Shaping a minibinder for a Corynebacterium IrrE-like protein

The target is an IrrE N-terminal-like domain-containing protein from Corynebacterium, and the sequence used here may be just one domain of it.

Target sequence: MDLDKLADLIGVRVVETKDLHPSHAGMYIHRRRLILLRAGLDDWNRRSVFAHELAHAYYHDEKHGDPRIENRANRWAAQLLITEDDYRSAELIHGSHPGAIAHELGVNIDVVHTWCDIRIHAGASIPIKYQRES

Starting binder, 92 residues: SEKRERSIETLRRLLEHKEFLIELAKNPDRHPILIIILGRAIKNIENPEIVKQMRKLIRILKKGDGKATQEEILKLLKELIKFIEKEIEEAQ

Predicted complex (target, then binder):
Amino acid sequence: MDLDKLADLIGVRVVETKDLHPSHAGMYIHRRRLILLRAGLDDWNRRSVFAHELAHAYYHDEKHGDPRIENRANRWAAQLLITEDDYRSAELIHGSHPGAIAHELGVNIDVVHTWCDIRIHAGASIPIKYQRES
Amino acid sequence: SEKRERSIETLRRLLEHKEFLIELAKNPDRHPILIIILGRAIKNIENPEIVKQMRKLIRILKKGDGKATQEEILKLLKELIKFIEKEIEEAQ
Repeated sequence: MDLDKLADLIGVRVVETKDLHPSHAGMYIHRRRLILLRAGLDDWNRRSVFAHELAHAYYHDEKHGDPRIENRANRWAAQLLITEDDYRSAELIHGSHPGAIAHELGVNIDVVHTWCDIRIHAGASIPIKYQRES
Repeated sequence: SEKRERSIETLRRLLEHKEFLIELAKNPDRHPILIIILGRAIKNIENPEIVKQMRKLIRILKKGDGKATQEEILKLLKELIKFIEKEIEEAQ
């Protein structure tokens, strides 16, 4: 998924900066249509944070810290970054090991956990038996 | 005139990324992303025939497991791209 093309298509600018609060890897400022990303993030973390902030841009979120809004953004980002086919291919290679799957898919491990939770709660094709040794 | 210029700018961005849009349409797991892109773009587009085509495509994409095939979705997107190309050409 090319997140820069997606940002451009929905009219959002992206800037990397060192001037974020230490507790924030990214931020979305709705009045500016602007995503800020902390400079120097590794590729996996940058990609995961960027997708999360794009969720706020999609929903026009103006404030952060609400757990419901953050959870919605996490679920949206996980579905953006992980396809069923890519997950199944990584699982075939690495087994049901979330850390190895996250590395293969180039995302943070929390994104993999979120994706799996979505699929299980939706009655998707991820049988619980594939996760029993985790 | 500002509304027209914003509409043309939105259409140019869609056209600039047409291959990315086509790739999203080819993958059913990516159809929600295509819906997001089209839904945002509609708000800035003045040409009612383009808006109508975009709304039709969004409706079909949202059904997912409906009667539309991947071939039909791709055909509708390519037709939409041709309408966009014509609108931009006429604006120049």

The target's site is mostly helical. It offers nonpolar and aromatic side chains, including Leu6, Leu9, Ile10, Tyr58, Trp76 and Leu80, alongside charged Lys5 and Asp8. All structures and binding effects here are inferred by computation, not observed.

Each candidate adds mutations to the current lead, the best design so far. Mutated residues always belong to the binder, and the partners they touch belong to the target.

Q: Glu16 in the binder's first helix sits near target Asp8, while Arg40 in its second helix touches Ile10 and hydrogen-bonds to Tyr58 and His60. What do Glu16 to Lys and Arg40 to Asn do?

A: The candidate ranks higher and becomes the current lead. Lys16 forms a salt bridge with Asp8, and Asn40 keeps only Ile10. Turning repulsion into attraction plausibly outweighs the lost hydrogen bonds, though neither mutation is tested alone.

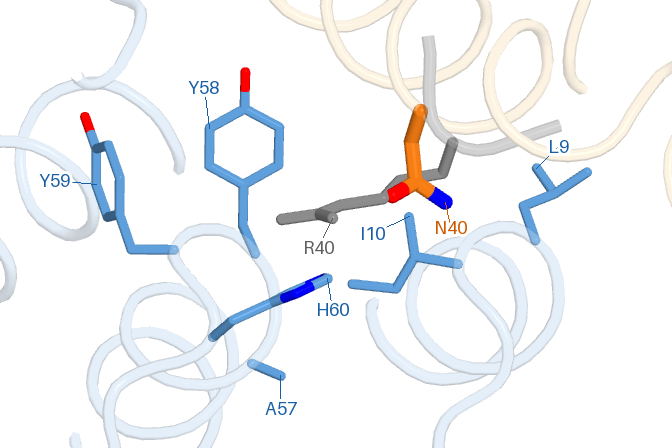
Arg40 to Asn near Ile10, Tyr58 and His60, with the old side chain gray, the new one orange and target residues blue. The close-ups each come from a single predicted structure, whose polar contacts are dashed; only those that persist from model to model count as bonds in the text.

Q: First-helix Phe20 covers Met1, Asp2, Lys5 and Leu9. In the second helix, His31 has no steady partner and Ile33 touches Met1 and Leu80. What about Phe20 to Leu, His31 to Pro and Ile33 to Pro?

A: Predicted binding is stronger, and all three carry forward. The binder shifts: Leu20 trades Asp2 for Leu6, Pro31 meets Trp76, Gln79 and Leu80, and Pro33 meets Tyr58. Proline is often tolerated at a helix's start, and these compact side chains may fit the nonpolar surface better.

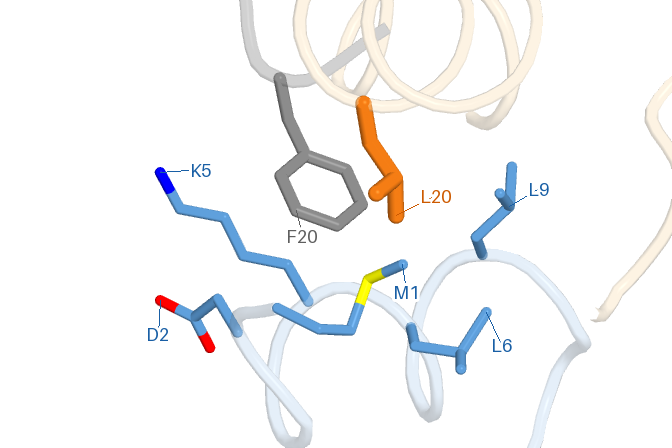
Phe20 to Leu beside target Met1, Lys5, Leu6 and Leu9.

Q: First-helix His17 touches Lys5 and Leu9 and hydrogen-bonds to Asp8. Second-helix Pro32 contacts Leu6, Tyr58 and Trp76, and Ile36 contacts Tyr58. How do His17 to Phe, Pro32 to Leu and Ile36 to Leu fare?

A: They rank far lower, and the binder cannot be placed reliably. Phenylalanine cannot supply histidine's hydrogen bond, which is one possible cause.

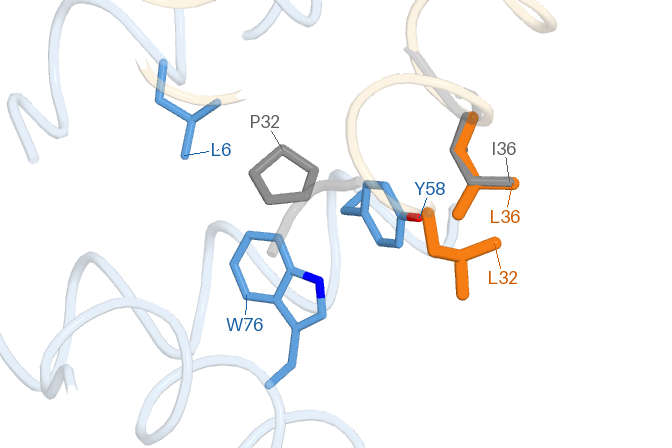
Pro32 to Leu and Ile36 to Leu, overlaid on the earlier pose by target Leu6, Tyr58 and Trp76.

Q: In the first helix, Lys18 has no steady partner and Leu24 grazes Met1. What follows from Lys18 to Arg and Leu24 to His?

A: Predicted binding is much weaker. Neither position changes partners, so the cause is unclear, but the binder shifts and its Leu20 loses Met1 and Leu6.

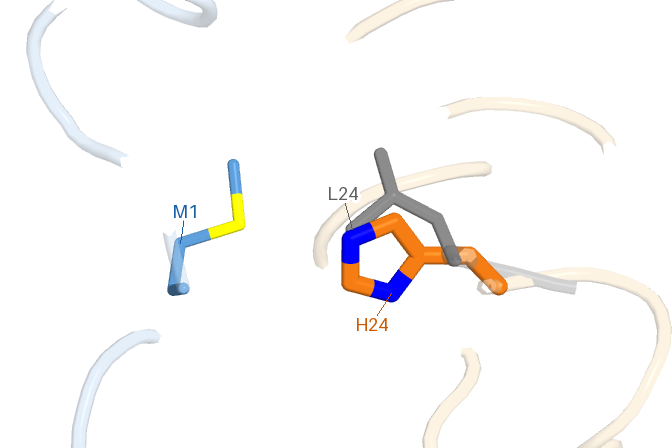
Leu24 to His near target Met1, with the old binder overlaid on the new pose.

Q: First-helix Arg13 touches Leu9 and hydrogen-bonds to Asp8's backbone, while Leu14 brushes Leu9. Loop residue Arg30 touches Met1 and Thr83 and hydrogen-bonds to Leu80's backbone. What about Arg13 to Ala, Leu14 to Phe and Arg30 to His?

A: The set is predicted to be very harmful, leaving no dependable binding arrangement. Losing two long hydrogen-bond donors may contribute.

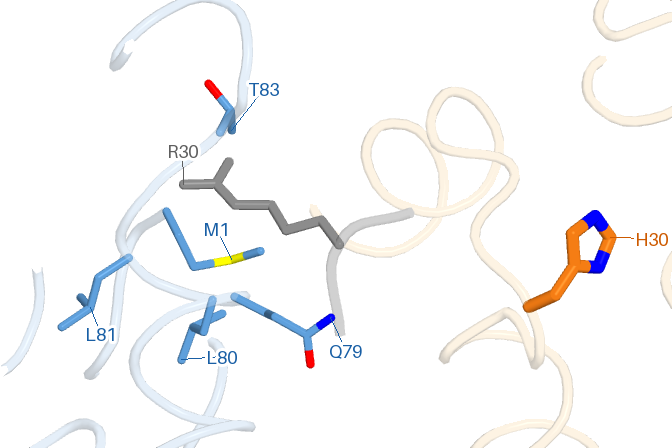
Arg30 to His, overlaid on the earlier pose by target Met1, Leu80 and Thr83.

Q: In the first helix, Leu21 rests against Leu9 and Glu23 skims Met1. How do Leu21 to Ser and Glu23 to Ile compare?

A: This candidate ranks far lower, with no trustworthy placement. Small, polar serine may give up useful nonpolar packing.

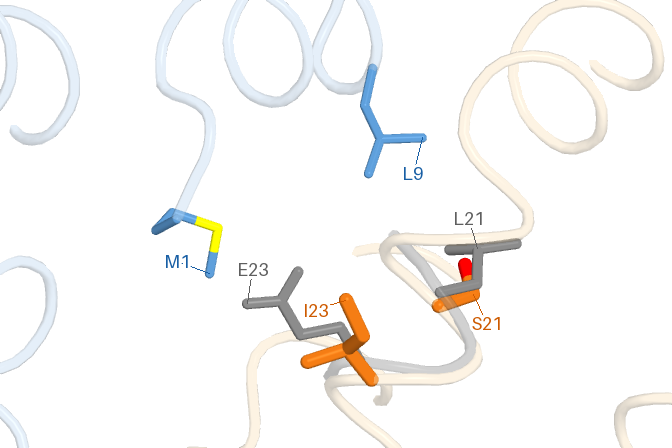
Glu23 to Ile and Leu21 to Ser, overlaid on the earlier pose by target Met1 and Leu9.

Q: With His17 hydrogen-bonded to Asp8 and Glu23 skimming Met1, what do His17 to Glu and Glu23 to Val bring?

A: Much weaker predicted binding, and an uncertain pose. Glutamate would put a negative charge beside Asp8, a likely source of repulsion.

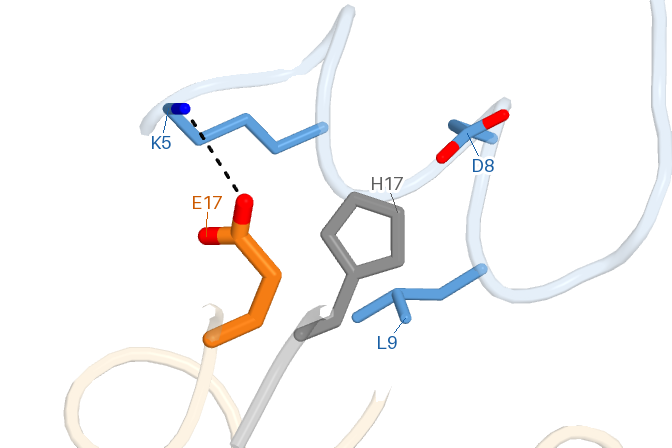
His17 to Glu with target Lys5, Asp8 and Leu9.

Q: Leu14 brushes Leu9, and Ile36 lies against Tyr58. What happens with Leu14 to Ile and Ile36 to Leu?

A: The pair ranks far lower. The binder shifts, yet both contacts persist and Leu36 adds a backbone hydrogen bond to Tyr58. The contacts do not explain the drop.

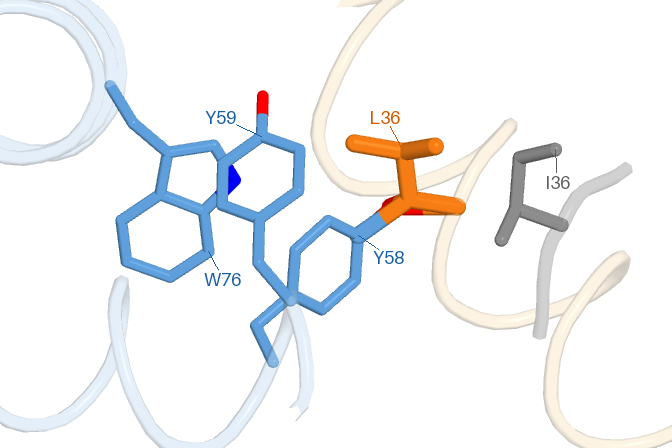
Ile36 to Leu beside target Tyr58, Tyr59 and Trp76.

Q: His17 hydrogen-bonds to Asp8 and Arg30 to Leu80, while Leu20 covers Met1, Lys5, Leu6 and Leu9. What about His17 to Phe, Leu20 to Phe and Arg30 to Ser?

A: Together they are predicted to be very harmful. In a shifted pose, both phenylalanines touch Lys5 and Leu9, while Ser30 only grazes Thr83. Both hydrogen bonds vanish, and the added bulk apparently cannot compensate.

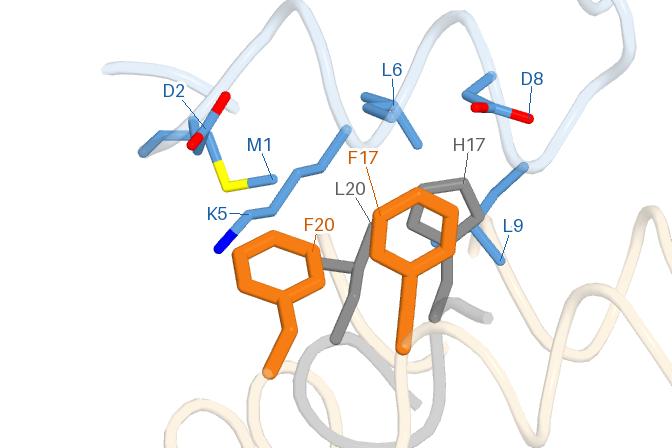
Leu20 to Phe and His17 to Phe near target Met1, Lys5, Asp8 and Leu9.

Q: Lys16 pairs with Asp8, and Pro32 contacts Leu6, Tyr58 and Trp76. How do Lys16 to Asn and Pro32 to Ala fare?

A: Predicted binding is weaker. The salt bridge disappears, the binder moves, and Ala32 only brushes Gln79 and Leu80. Either mutation could be responsible.

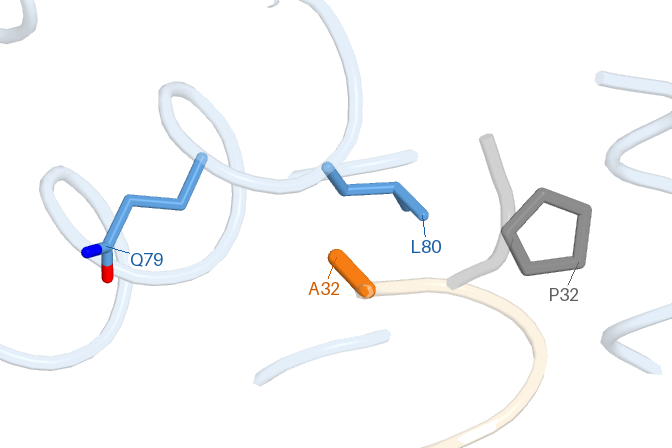
Pro32 to Ala near target Gln79 and Leu80, with the old binder overlaid on the new pose.

Q: Leu24 grazes Met1, and Pro32 sits against Leu6, Tyr58 and Trp76. What do Leu24 to His and Pro32 to Leu do?

A: This candidate ranks higher and becomes the current lead. His24 still grazes Met1, but the pose shifts and Leu32 meets Gln79, Lys129 and Tyr130. Binder Pro33 gains Met1, Ile36 gains Trp76 and Asn40 gains Ile10, packing that may explain the improvement. Both mutations appear in earlier, lower-ranking candidates, so their context seems to matter.

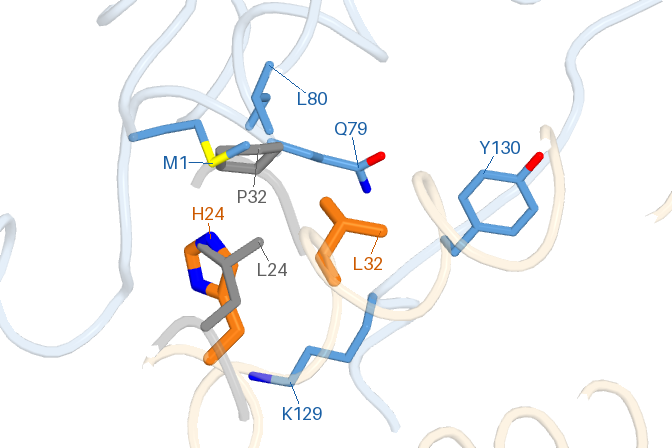
Pro32 to Leu and Leu24 to His near target Met1, Gln79, Lys129 and Tyr130, with the old binder overlaid on the new pose.

Q: His17 still hydrogen-bonds to Asp8, and Arg30 to Leu80's backbone. What about His17 to Phe and Arg30 to Ile?

A: Predicted binding is far weaker. Phe17 lies against Lys5, Asp8 and Leu9 without a hydrogen bond, and Ile30 has no steady partner. At least one of the lost polar contacts probably matters.

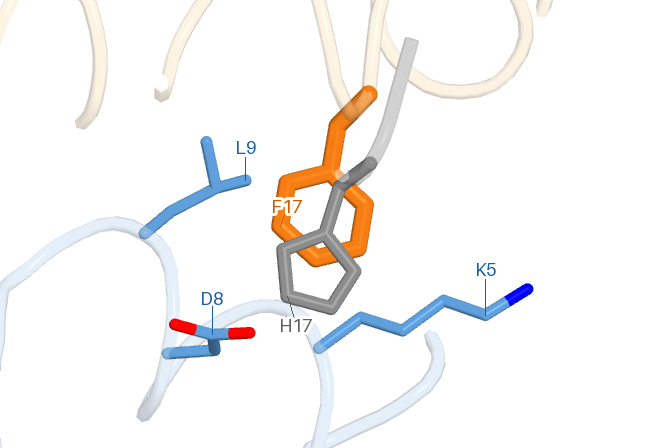
His17 to Phe beside target Lys5, Asp8 and Leu9.

Q: First-helix Glu5 has no steady partner, and Arg13 now only skims Asp8 through Gly11. What follows from Glu5 to Arg and Arg13 to Leu?

A: The candidate ranks lower. Arg5 stays unengaged and Leu13 brushes Asp8 and Leu9, which explains little. Elsewhere, binder Lys43 loses a hydrogen bond to Tyr58's backbone, a possible contributor.

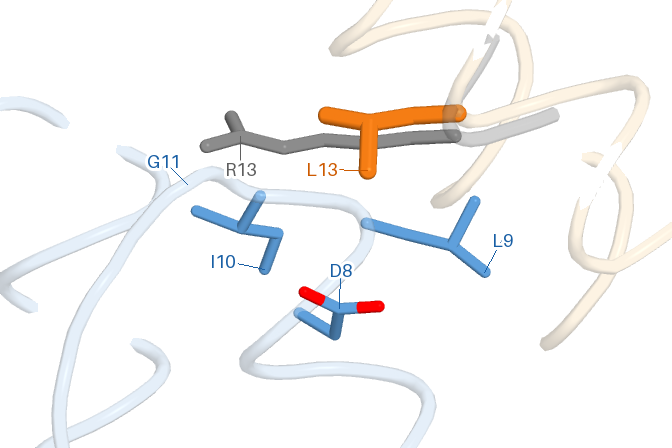
Arg13 to Leu near target Asp8, Leu9, Ile10 and Gly11.

Q: In the second helix, Ile37 contacts Leu9, and Asn40 contacts Ile10 and Tyr58. How do Ile37 to Gln and Asn40 to Tyr compare?

A: They are predicted to be very harmful, and no reliable complex emerges. Polar glutamine may suit Leu9 poorly, and tyrosine may crowd the interface.

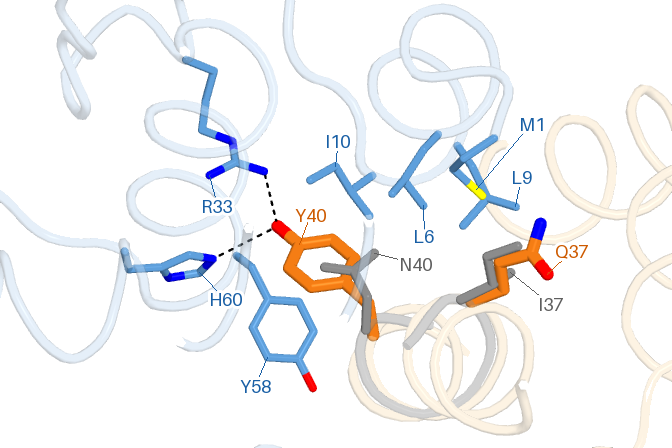
Asn40 to Tyr and Ile37 to Gln with target Leu9, Ile10 and Tyr58.

Q: First-helix Lys26, loop residue Asp29 and fourth-helix Lys67 all lack steady partners. What about Lys26 to Ser, Asp29 to Asn and Lys67 to Ala?

A: The set is predicted to be harmless, ranking about the same, and the current lead stays. Only Asn29 reaches the target, grazing Asp85, so the interface probably changes little.

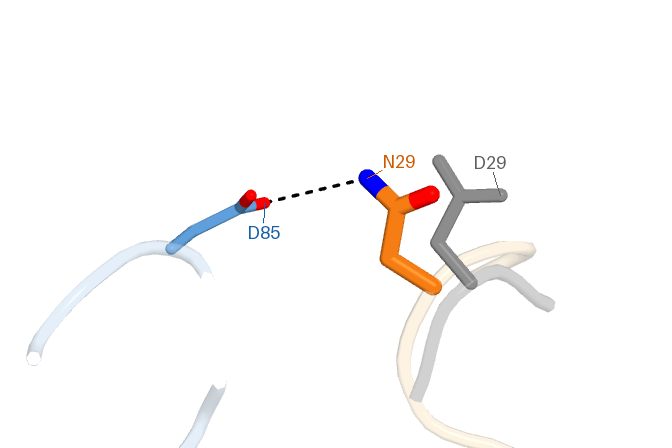
Asp29 to Asn near target Asp85.

Q: Lys16 pairs with Asp8, and second-helix Lys43 hydrogen-bonds to Tyr58's backbone. What do Lys16 to Asp and Lys43 to Asp do?

A: The pair ranks far lower. The binder shifts, Asp16 has no steady partner, and Asp43 forms a salt bridge with Arg132. That new pairing apparently cannot replace the lost ones.

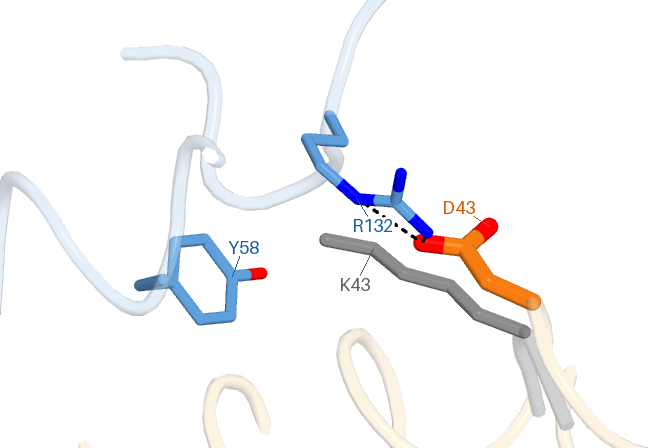
Lys43 to Asp with target Tyr58 and Arg132.

The best design is the eleventh candidate, which ranks far higher than the start and has a confidently predicted interface. It carries Glu16 to Lys, Phe20 to Leu, Leu24 to His, His31 to Pro, Pro32 to Leu, Ile33 to Pro and Arg40 to Asn.

Final sequence: SEKRERSIETLRRLLKHKELLIEHAKNPDRPLPLIIILGNAIKNIENPEIVKQMRKLIRILKKGDGKATQEEILKLLKELIKFIEKEIEEAQ

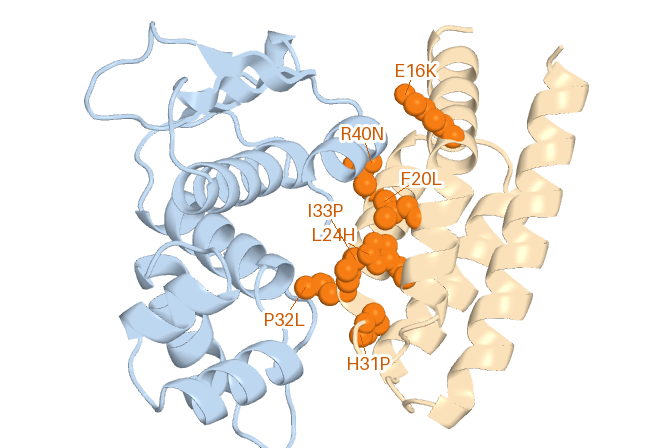
The final complex, with the target pale blue, the binder pale orange and side chains that differ from the start as orange spheres.

So what does this target want? Mutations come in groups here, so single-position lessons remain inferences. The predictions favor a positive charge at binder position 16 and a hydrogen-bonding histidine at 17, both facing target Asp8. They also favor long donors, Arg30 and Lys43, that reach the backbones of target Leu80 and Tyr58.

Around these polar contacts, they favor mostly nonpolar binder side chains: Leu20 against Lys5, Leu32 and Ile35 against Tyr130, Pro33 against Met1, Ile36 against Tyr58 and Trp76, and Ile37 against Leu9, with compact Asn40 beside Ile10. They disfavor acidic residues facing Asp8, replacing the donors at 17 and 30, and pairing a polar residue at 37 with a bulky one at 40.